Shaping a nanobody against the Delphilin PDZ domain

The target is the PDZ domain of mouse Delphilin: MPATNQGWPEDFGFQLGGSGPCFVIEVAEGSSAHAGGLRPGDQILEVEGLAVGGLSRERIVRLARRCPRVPPSLGVLPG

The site centres on the target's strand residues L45, E46 and L74 to L77, bordered by helix residue G36 and loop residues including P21, G53, P71 and P78.

The binder is a nanobody, which starts as: DVQLVESGGGLVQPGGSLRLSCAASGRTFSTYIQGWFRQAPGKEREFIGAISSGGGIAYYALSEKGRFTISRDNSKNTLYLQMNSLRPEDTAVYYCAASGLYHPGRGLAETYWGQGTLVTVSS

Predicted starting complex, target first:
């Protein structure tokens, strides 16, 4: 588990693609994201309770990296 | 645990409208992200759209092209899908879903699914 969010999401083992809503495109086998059940196609709709489904990938990453909780919680629905 | 029951499906003519409901019971509905999916015969389940946990912001897959509207009435614990300008290709079983929070260290909360309601668009 990374000590900070500065490398989110890659340091946690996943990548985001698309735009509004962004979705998981890859999950590294053996990563915390994989062990936690995150799967390709999962849509990221909230970060720490804030609605992000209309935001660009870049804006979501910036928001998540600033969150005080490590890692930030996510609101997720499958694709 | 959350239990979801869809209703409002049926037979409708092309060009018609239909409003689907998804009644939730169990835990407080307003703390879940909710969405609508559909599955046509012989096809993979398809995402239609979702609504934020607070109920104020809805997101839609581009394929519906503005014909569908998602709303929620928290006082009735009910999610709605308003479908307009229906076409035969909209024929499918429609499902509502609810999901909680994902934490990498605690794992993904289970997605709850309804049993579905059949919509048939045919003349």
């Amino acid at each position: 588990m990374p000590a900070t969010n500065q490398g989110w999401p890659e340091d946690f083992g996943f990548q985001l693609g698309g735009s509004g809503p962004c979705f998981v495109i890859e999950v590294a086998e053996g990563s915390s994201a994989h062990a936690g059940g995150l799967r390709p196609g999962d849509q990221i709709l909230e970060v720490e309770g804030l609605a992000v489904g209309g935001l660009s990938r870049e804006r979501i990453v910036r928001l998540a990296r600033r969150c005080p909780r490590v890692p930030p919680s996510l609101g997720v629905l499958p694709g | 645990d959350v239990q979801l029951v869809e209703s409002g499906g049926g037979l409708v003519q092309p060009g018609g409208s239909l409003r689907l409901s998804c009644a939730a019971s169990g835990r407080t509905f307003s703390t879940y992200i909710q969405g609508w999916f559909r599955q046509a015969p012989g096809k993979e389940r398809e995402f239609i759209g979702a609504i934020s946990s607070g109920g104020g912001i809805a997101y839609y897959a581009l394929s519906e092209k503005g014909r569908f509207t998602i709303s929620r009435d928290n006082s009735k614990n009910t999610l709605y899908l308003q479908m307009n300008s229906l076409r035969p290709e909209d024929t499918a079983v429609y499902y509502c879903a609810a999901s909680g929070l994902y934490h990498p260290g605690r794992g993904l909360a289970e997605t709850y699914w309804g049993q579905g309601t059949l919509v048939t668009v045919s003349s």

Every structure and outcome here is computed, reflecting a model's assessment of the interface and no measurement of binding. Numbering is sequential along each chain, and residues belong to the binder unless assigned to the target. Each round mutates the current lead, the best design so far, and is compared with it.

1. What happens when CDR3 takes S99->Q, G105->K and G107->V together? Prediction: the variant is a far poorer predicted binder. In the current lead, S99 hydrogen-bonds to the backbone of target V76, G107 grazes target G36, and G105 has no steady partner. The variant cannot be placed reliably on the target. All three residues grow, so crowding or a distorted loop is plausible.

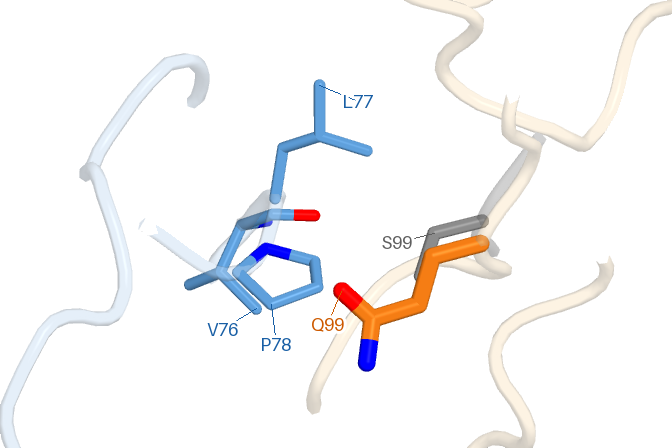
S99->Q beside target V76, L77 and P78, with the old side chain gray, the new one orange and the target's residues blue. Throughout, dashed lines are the polar contacts of just the one model drawn; a bond that most other predictions lack is treated as absent in the text.

2. Does shortening a CDR3 side chain with L108->V matter? Prediction: this is about as good a predicted binder, and the current lead stays. L108 rests against target V76 and shares a backbone hydrogen bond with target G36, whereas valine only brushes that glycine. The contacts do not explain why the loss costs so little.

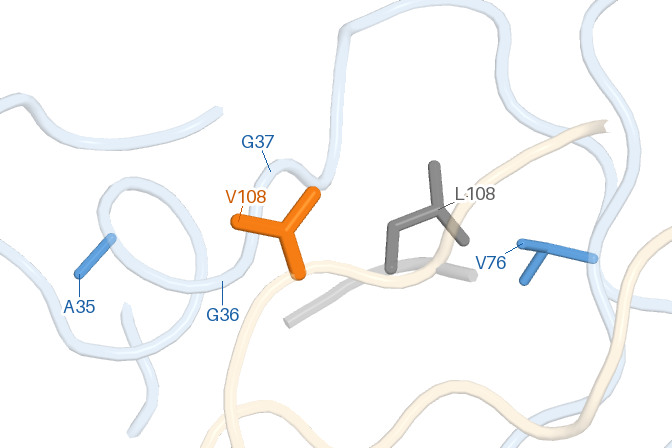
L108->V near target G36, G37 and V76.

3. What if each CDR gains a charge, through G35->K, G54->R and L108->D? Prediction: a much poorer predicted binder results, with no dependable binding position. G35 lies just against target L77, where lysine may lack room, while G54 has no regular contact. Aspartate also puts a charge where L108 meets the nonpolar target V76. These effects cannot be separated.

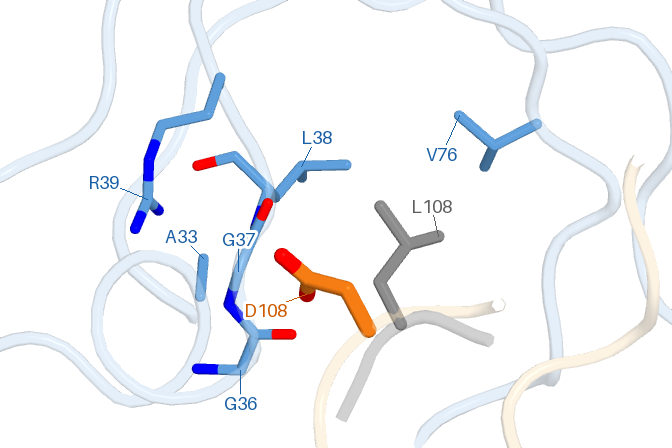
L108->D, overlaid on the earlier design's pose, near target G36, L38, R39 and V76.

4. How about I33->N in CDR1, A50->F in CDR2 and P104->S in CDR3? Prediction: they make a far poorer predicted binder. I33 covers target L45, E46, G75 and L77, A50 skims the same leucines, and P104 meets target P71. The variant's placement is uncertain, but a polar asparagine and a bulky phenylalanine could each disturb this largely hydrophobic patch.

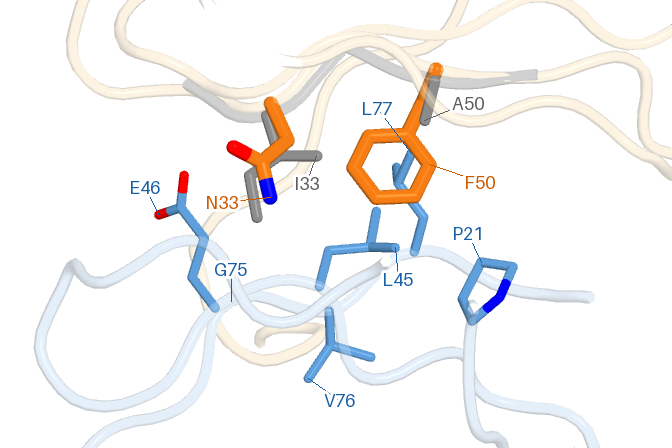
I33->N and A50->F, overlaid on the earlier design's pose, near target L45, E46 and L77.

5. What follows from S53->L in CDR2 with L101->W and H103->F in CDR3? Prediction: the combination is a much poorer predicted binder. Beforehand, S53 hydrogen-bonds to target E46, L101 leans on target L74, and H103 on target S73. Afterwards no reliable complex emerges. Leucine lacks serine's hydroxyl, a possible cause, though this round isolates none of the mutations.

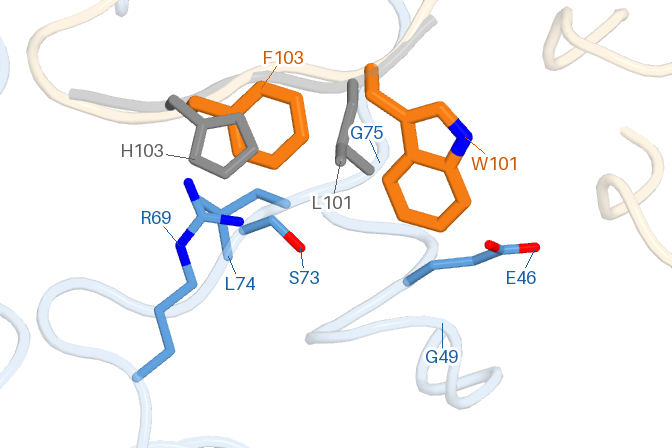
L101->W and H103->F with target E46, S73, L74 and G75.

6. What does G105->F in CDR3 do alone? Prediction: it gives a far poorer predicted binder. G105 has no lasting contact with the target, yet phenylalanine leaves the nanobody without a convincing fit. Glycine permits backbone shapes that other residues resist, so the loop may need it to turn. That could also contribute to round 1.

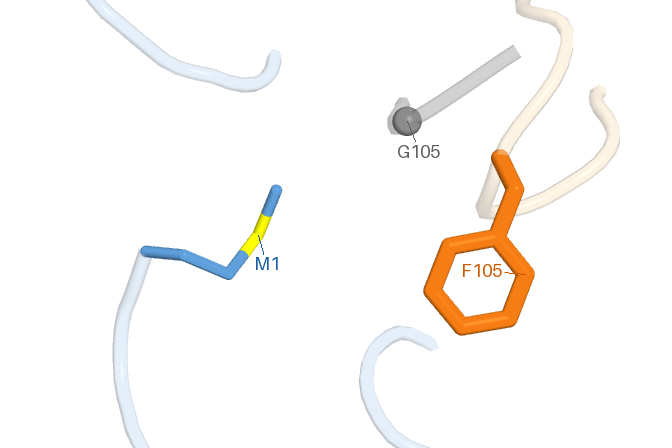
G105->F with target M1.

7. And L101->W in CDR3 by itself? Prediction: this is a better predicted binder, and it becomes the current lead. Where leucine lies against target L74, tryptophan keeps that contact and extends to target E46 and G75. Its broad ring probably covers the strand surface more fully. The trouble in round 5 therefore seems to involve the accompanying mutations.

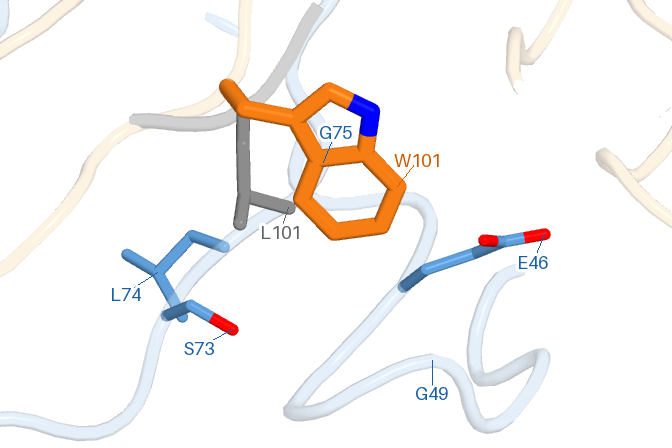
L101->W with target E46, G49, S73, L74 and G75.

8. With W101 in place, what comes of I33->V and Q34->M in CDR1 plus S99->G in CDR3? Prediction: a better predicted binder emerges, and all three carry forward. V33 keeps isoleucine's contacts with target L45, E46 and G75. It also reaches target L77, against which S99 rests before this change. G99 only grazes target V76 and L77, and residue 34 stays marginal. The backbone bond to target G36 passes from L108 to A109, while Y102 trades target L38 for P71. Smaller side chains may let the loops settle differently, but the credit belongs to the set.

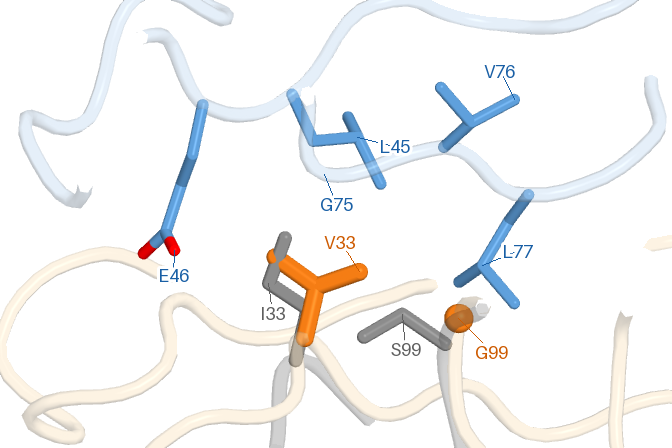
I33->V and S99->G with target L45, E46, G75, V76 and L77.

9. What is the effect of G100->V, next along CDR3? Prediction: the variant is a poorer predicted binder. Glycine lightly touches target L74 and V76. Valine adds only a glancing contact with target S73, and W101 loses its contact with target E48. A branched side chain may shift the loop while offering little in return.

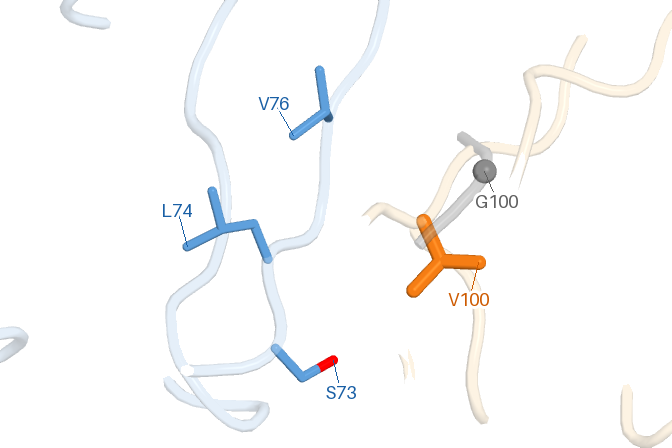
G100->V near target S73, L74 and V76.

10. How do V33->I, S53->L and G100->K, one in each CDR, fare together? Prediction: they yield a much poorer predicted binder. I33 meets the same residues as valine. K100 forms a salt bridge with target D42 and hydrogen bonds to the backbone of target G37 and V76. However, L53 merely rests on target E46 where serine hydrogen-bonds, and A109 loses its bond to target G36. New polar contacts evidently do not guarantee an improvement.

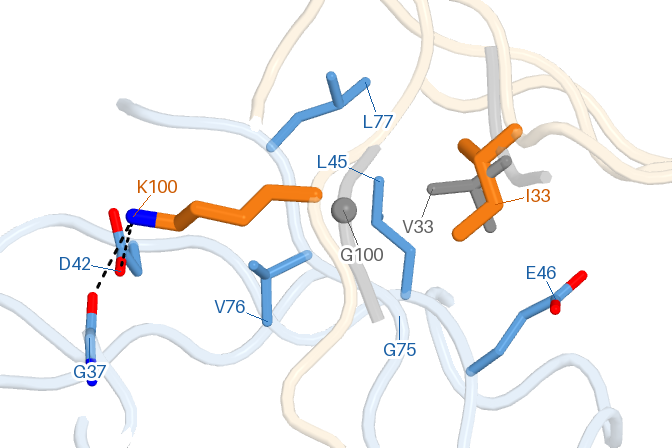
V33->I and G100->K with target G37, D42, L45, V76 and L77.

11. What does S53->L in CDR2 do without those companions? Prediction: alone, it makes a far poorer predicted binder. Its backbone still bonds to target E46, but nonpolar contact replaces the side-chain hydrogen bond. W101 also loses target E48 and G49, and gains elsewhere do not compensate. The target's carboxylate appears to favor a hydroxyl partner, which could account for much of rounds 5 and 10.

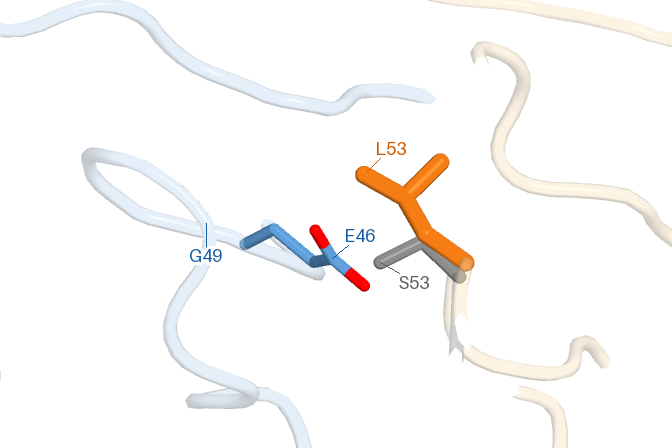
S53->L beside target E46 and G49.

12. Suppose S52->R in CDR2 joins P104->N and T111->I in CDR3: what then? Prediction: the result is a much poorer predicted binder, with no trustworthy placement. In the current lead, S52 skims target E46 and A51, P104 sits against target R69 and P71, and T111 against target P78. Arginine may be too large, or losing proline may loosen CDR3.

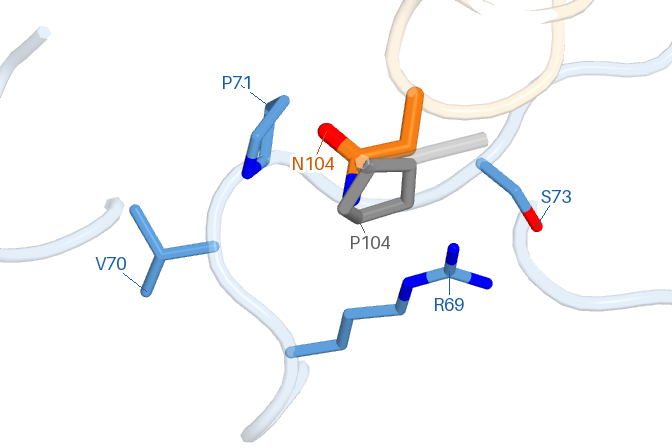
P104->N near target R69, V70, P71 and S73.

13. What about V33->M, Y59->K and W101->M, across the three CDRs? Prediction: this design is a far poorer predicted binder. V33 occupies the patch around target L45, Y59 contacts target P21, L45 and G53, and W101 spreads across target E46, E48, G49 and S73 to G75. Their flexible replacements may match those surfaces less well, although no credible complex is available to show it.

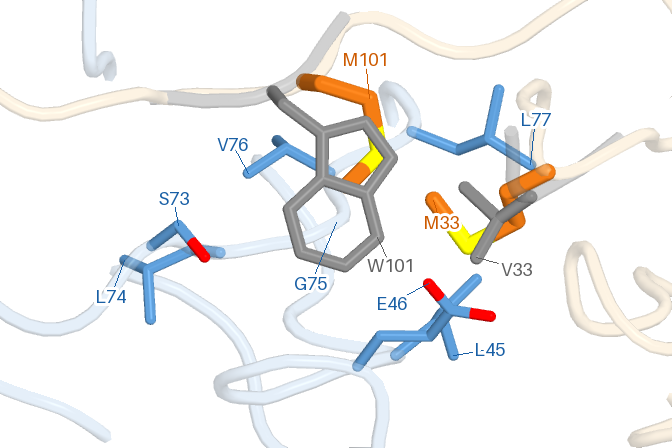
V33->M and W101->M with target L45, E46, L74, G75 and L77.

14. Where do S53->D in CDR2 and A109->I and T111->W in CDR3 take us? Prediction: to a much poorer predicted binder, whose position on the target is unresolved. S53 bonds to target E46, which aspartate would be expected to repel. A109 shares a backbone bond with target G36 and T111 touches target P78, so added bulk there may also interfere.

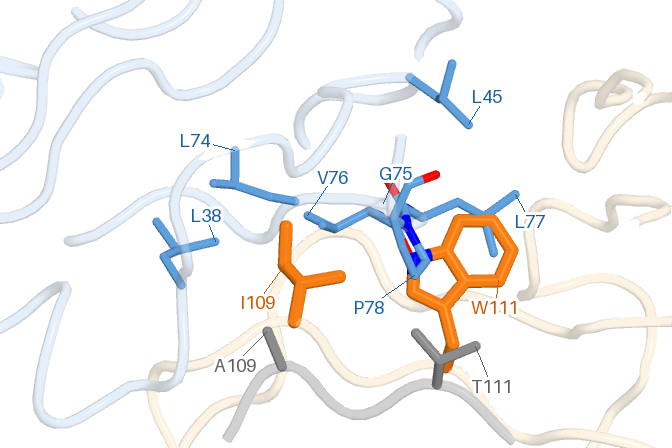
T111->W and A109->I, overlaid on the earlier design's pose, near target L38, V76, L77 and P78.

15. How does CDR2 respond to Y59->N? Prediction: the variant is a comparable predicted binder, so the current lead is kept. Asparagine preserves tyrosine's contacts with target P21 and G53, including the hydrogen bond to that glycine's backbone. It gives up target L45, which A50 now meets. With other contacts shifting both ways, the aromatic ring seems dispensable.

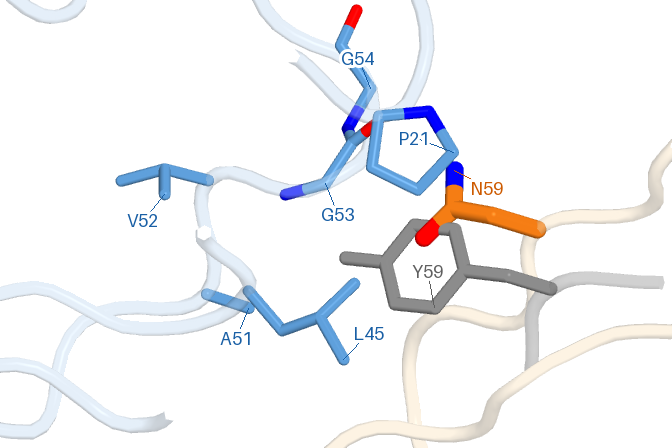
Y59->N with target P21, L45, G53 and G54.

16. What if CDR2 takes G54->K, I57->S and Y59->V? Prediction: together they give a better predicted binder, which becomes the current lead. Residue 54 still has no steady contact, and residue 57 still grazes target A51. V59 holds target P21 and G53 but loses the hydrogen bond and target L45. Meanwhile A50 gains target L45, and framework residues F37 and F47 gain target L77 and P21 respectively, although V33 and W101 shed some contacts. A smaller residue 59 may let the framework approach, but no mutation is tested alone.

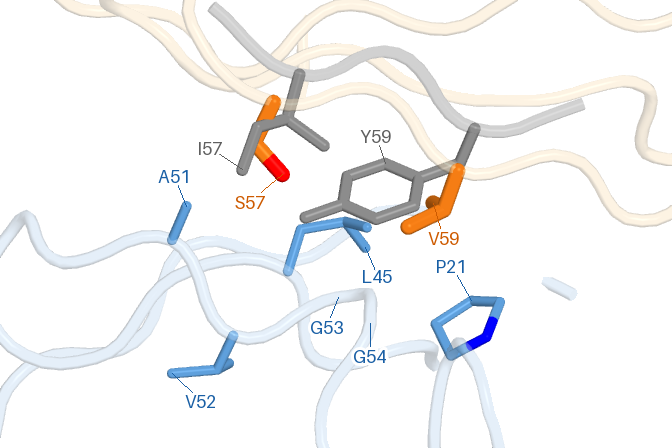
Y59->V and I57->S with target P21, L45, A51 and G53.

The best design overall comes from round 16 and is a far better predicted binder than the start, with a confidently modelled interface. It carries I33->V, Q34->M, G54->K, I57->S, Y59->V, S99->G and L101->W.

Its sequence is: DVQLVESGGGLVQPGGSLRLSCAASGRTFSTYVMGWFRQAPGKEREFIGAISSKGGSAVYALSEKGRFTISRDNSKNTLYLQMNSLRPEDTAVYYCAAGGWYHPGRGLAETYWGQGTLVTVSS

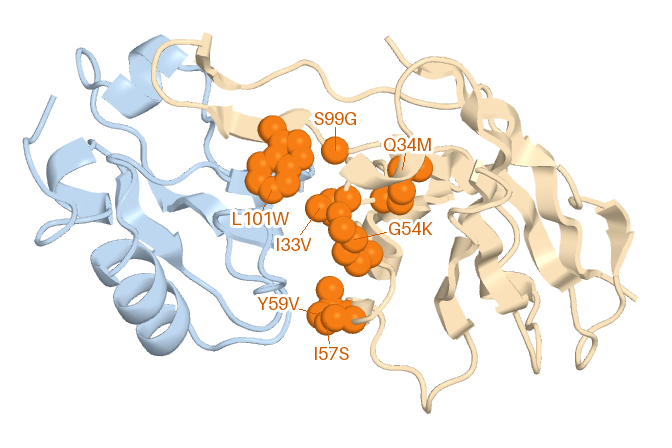
The whole final complex, with the target pale blue, the binder pale orange and the side chains that differ from the start as orange spheres.

So what does this target want from a binder? The clearest predictions favor a broad aromatic side chain at 101, lying over target E46 and S73 to G75, and serine at 53, hydrogen-bonding to target E46. They also favor glycine over the larger residues tried at 100 and 105. In the modelled complex, CDR3 attaches through its backbone, with G100, Y102 and L108 bonding to target V76, L74 and G36 respectively.

On the less direct evidence of grouped mutations, the predictions favor glycine at 99 and compact nonpolar residues at 33, 50 and 59. Those three join F37 and F47 in covering target P21, L45 and L77. At the edges, P104 meets target P71, while T111 and W113 meet target P78. The predictions argue against leucine at 53, valine at 100 and phenylalanine at 105 and, more tentatively, against an acid facing target E46 or added charge and bulk over the target's hydrophobic leucine patch.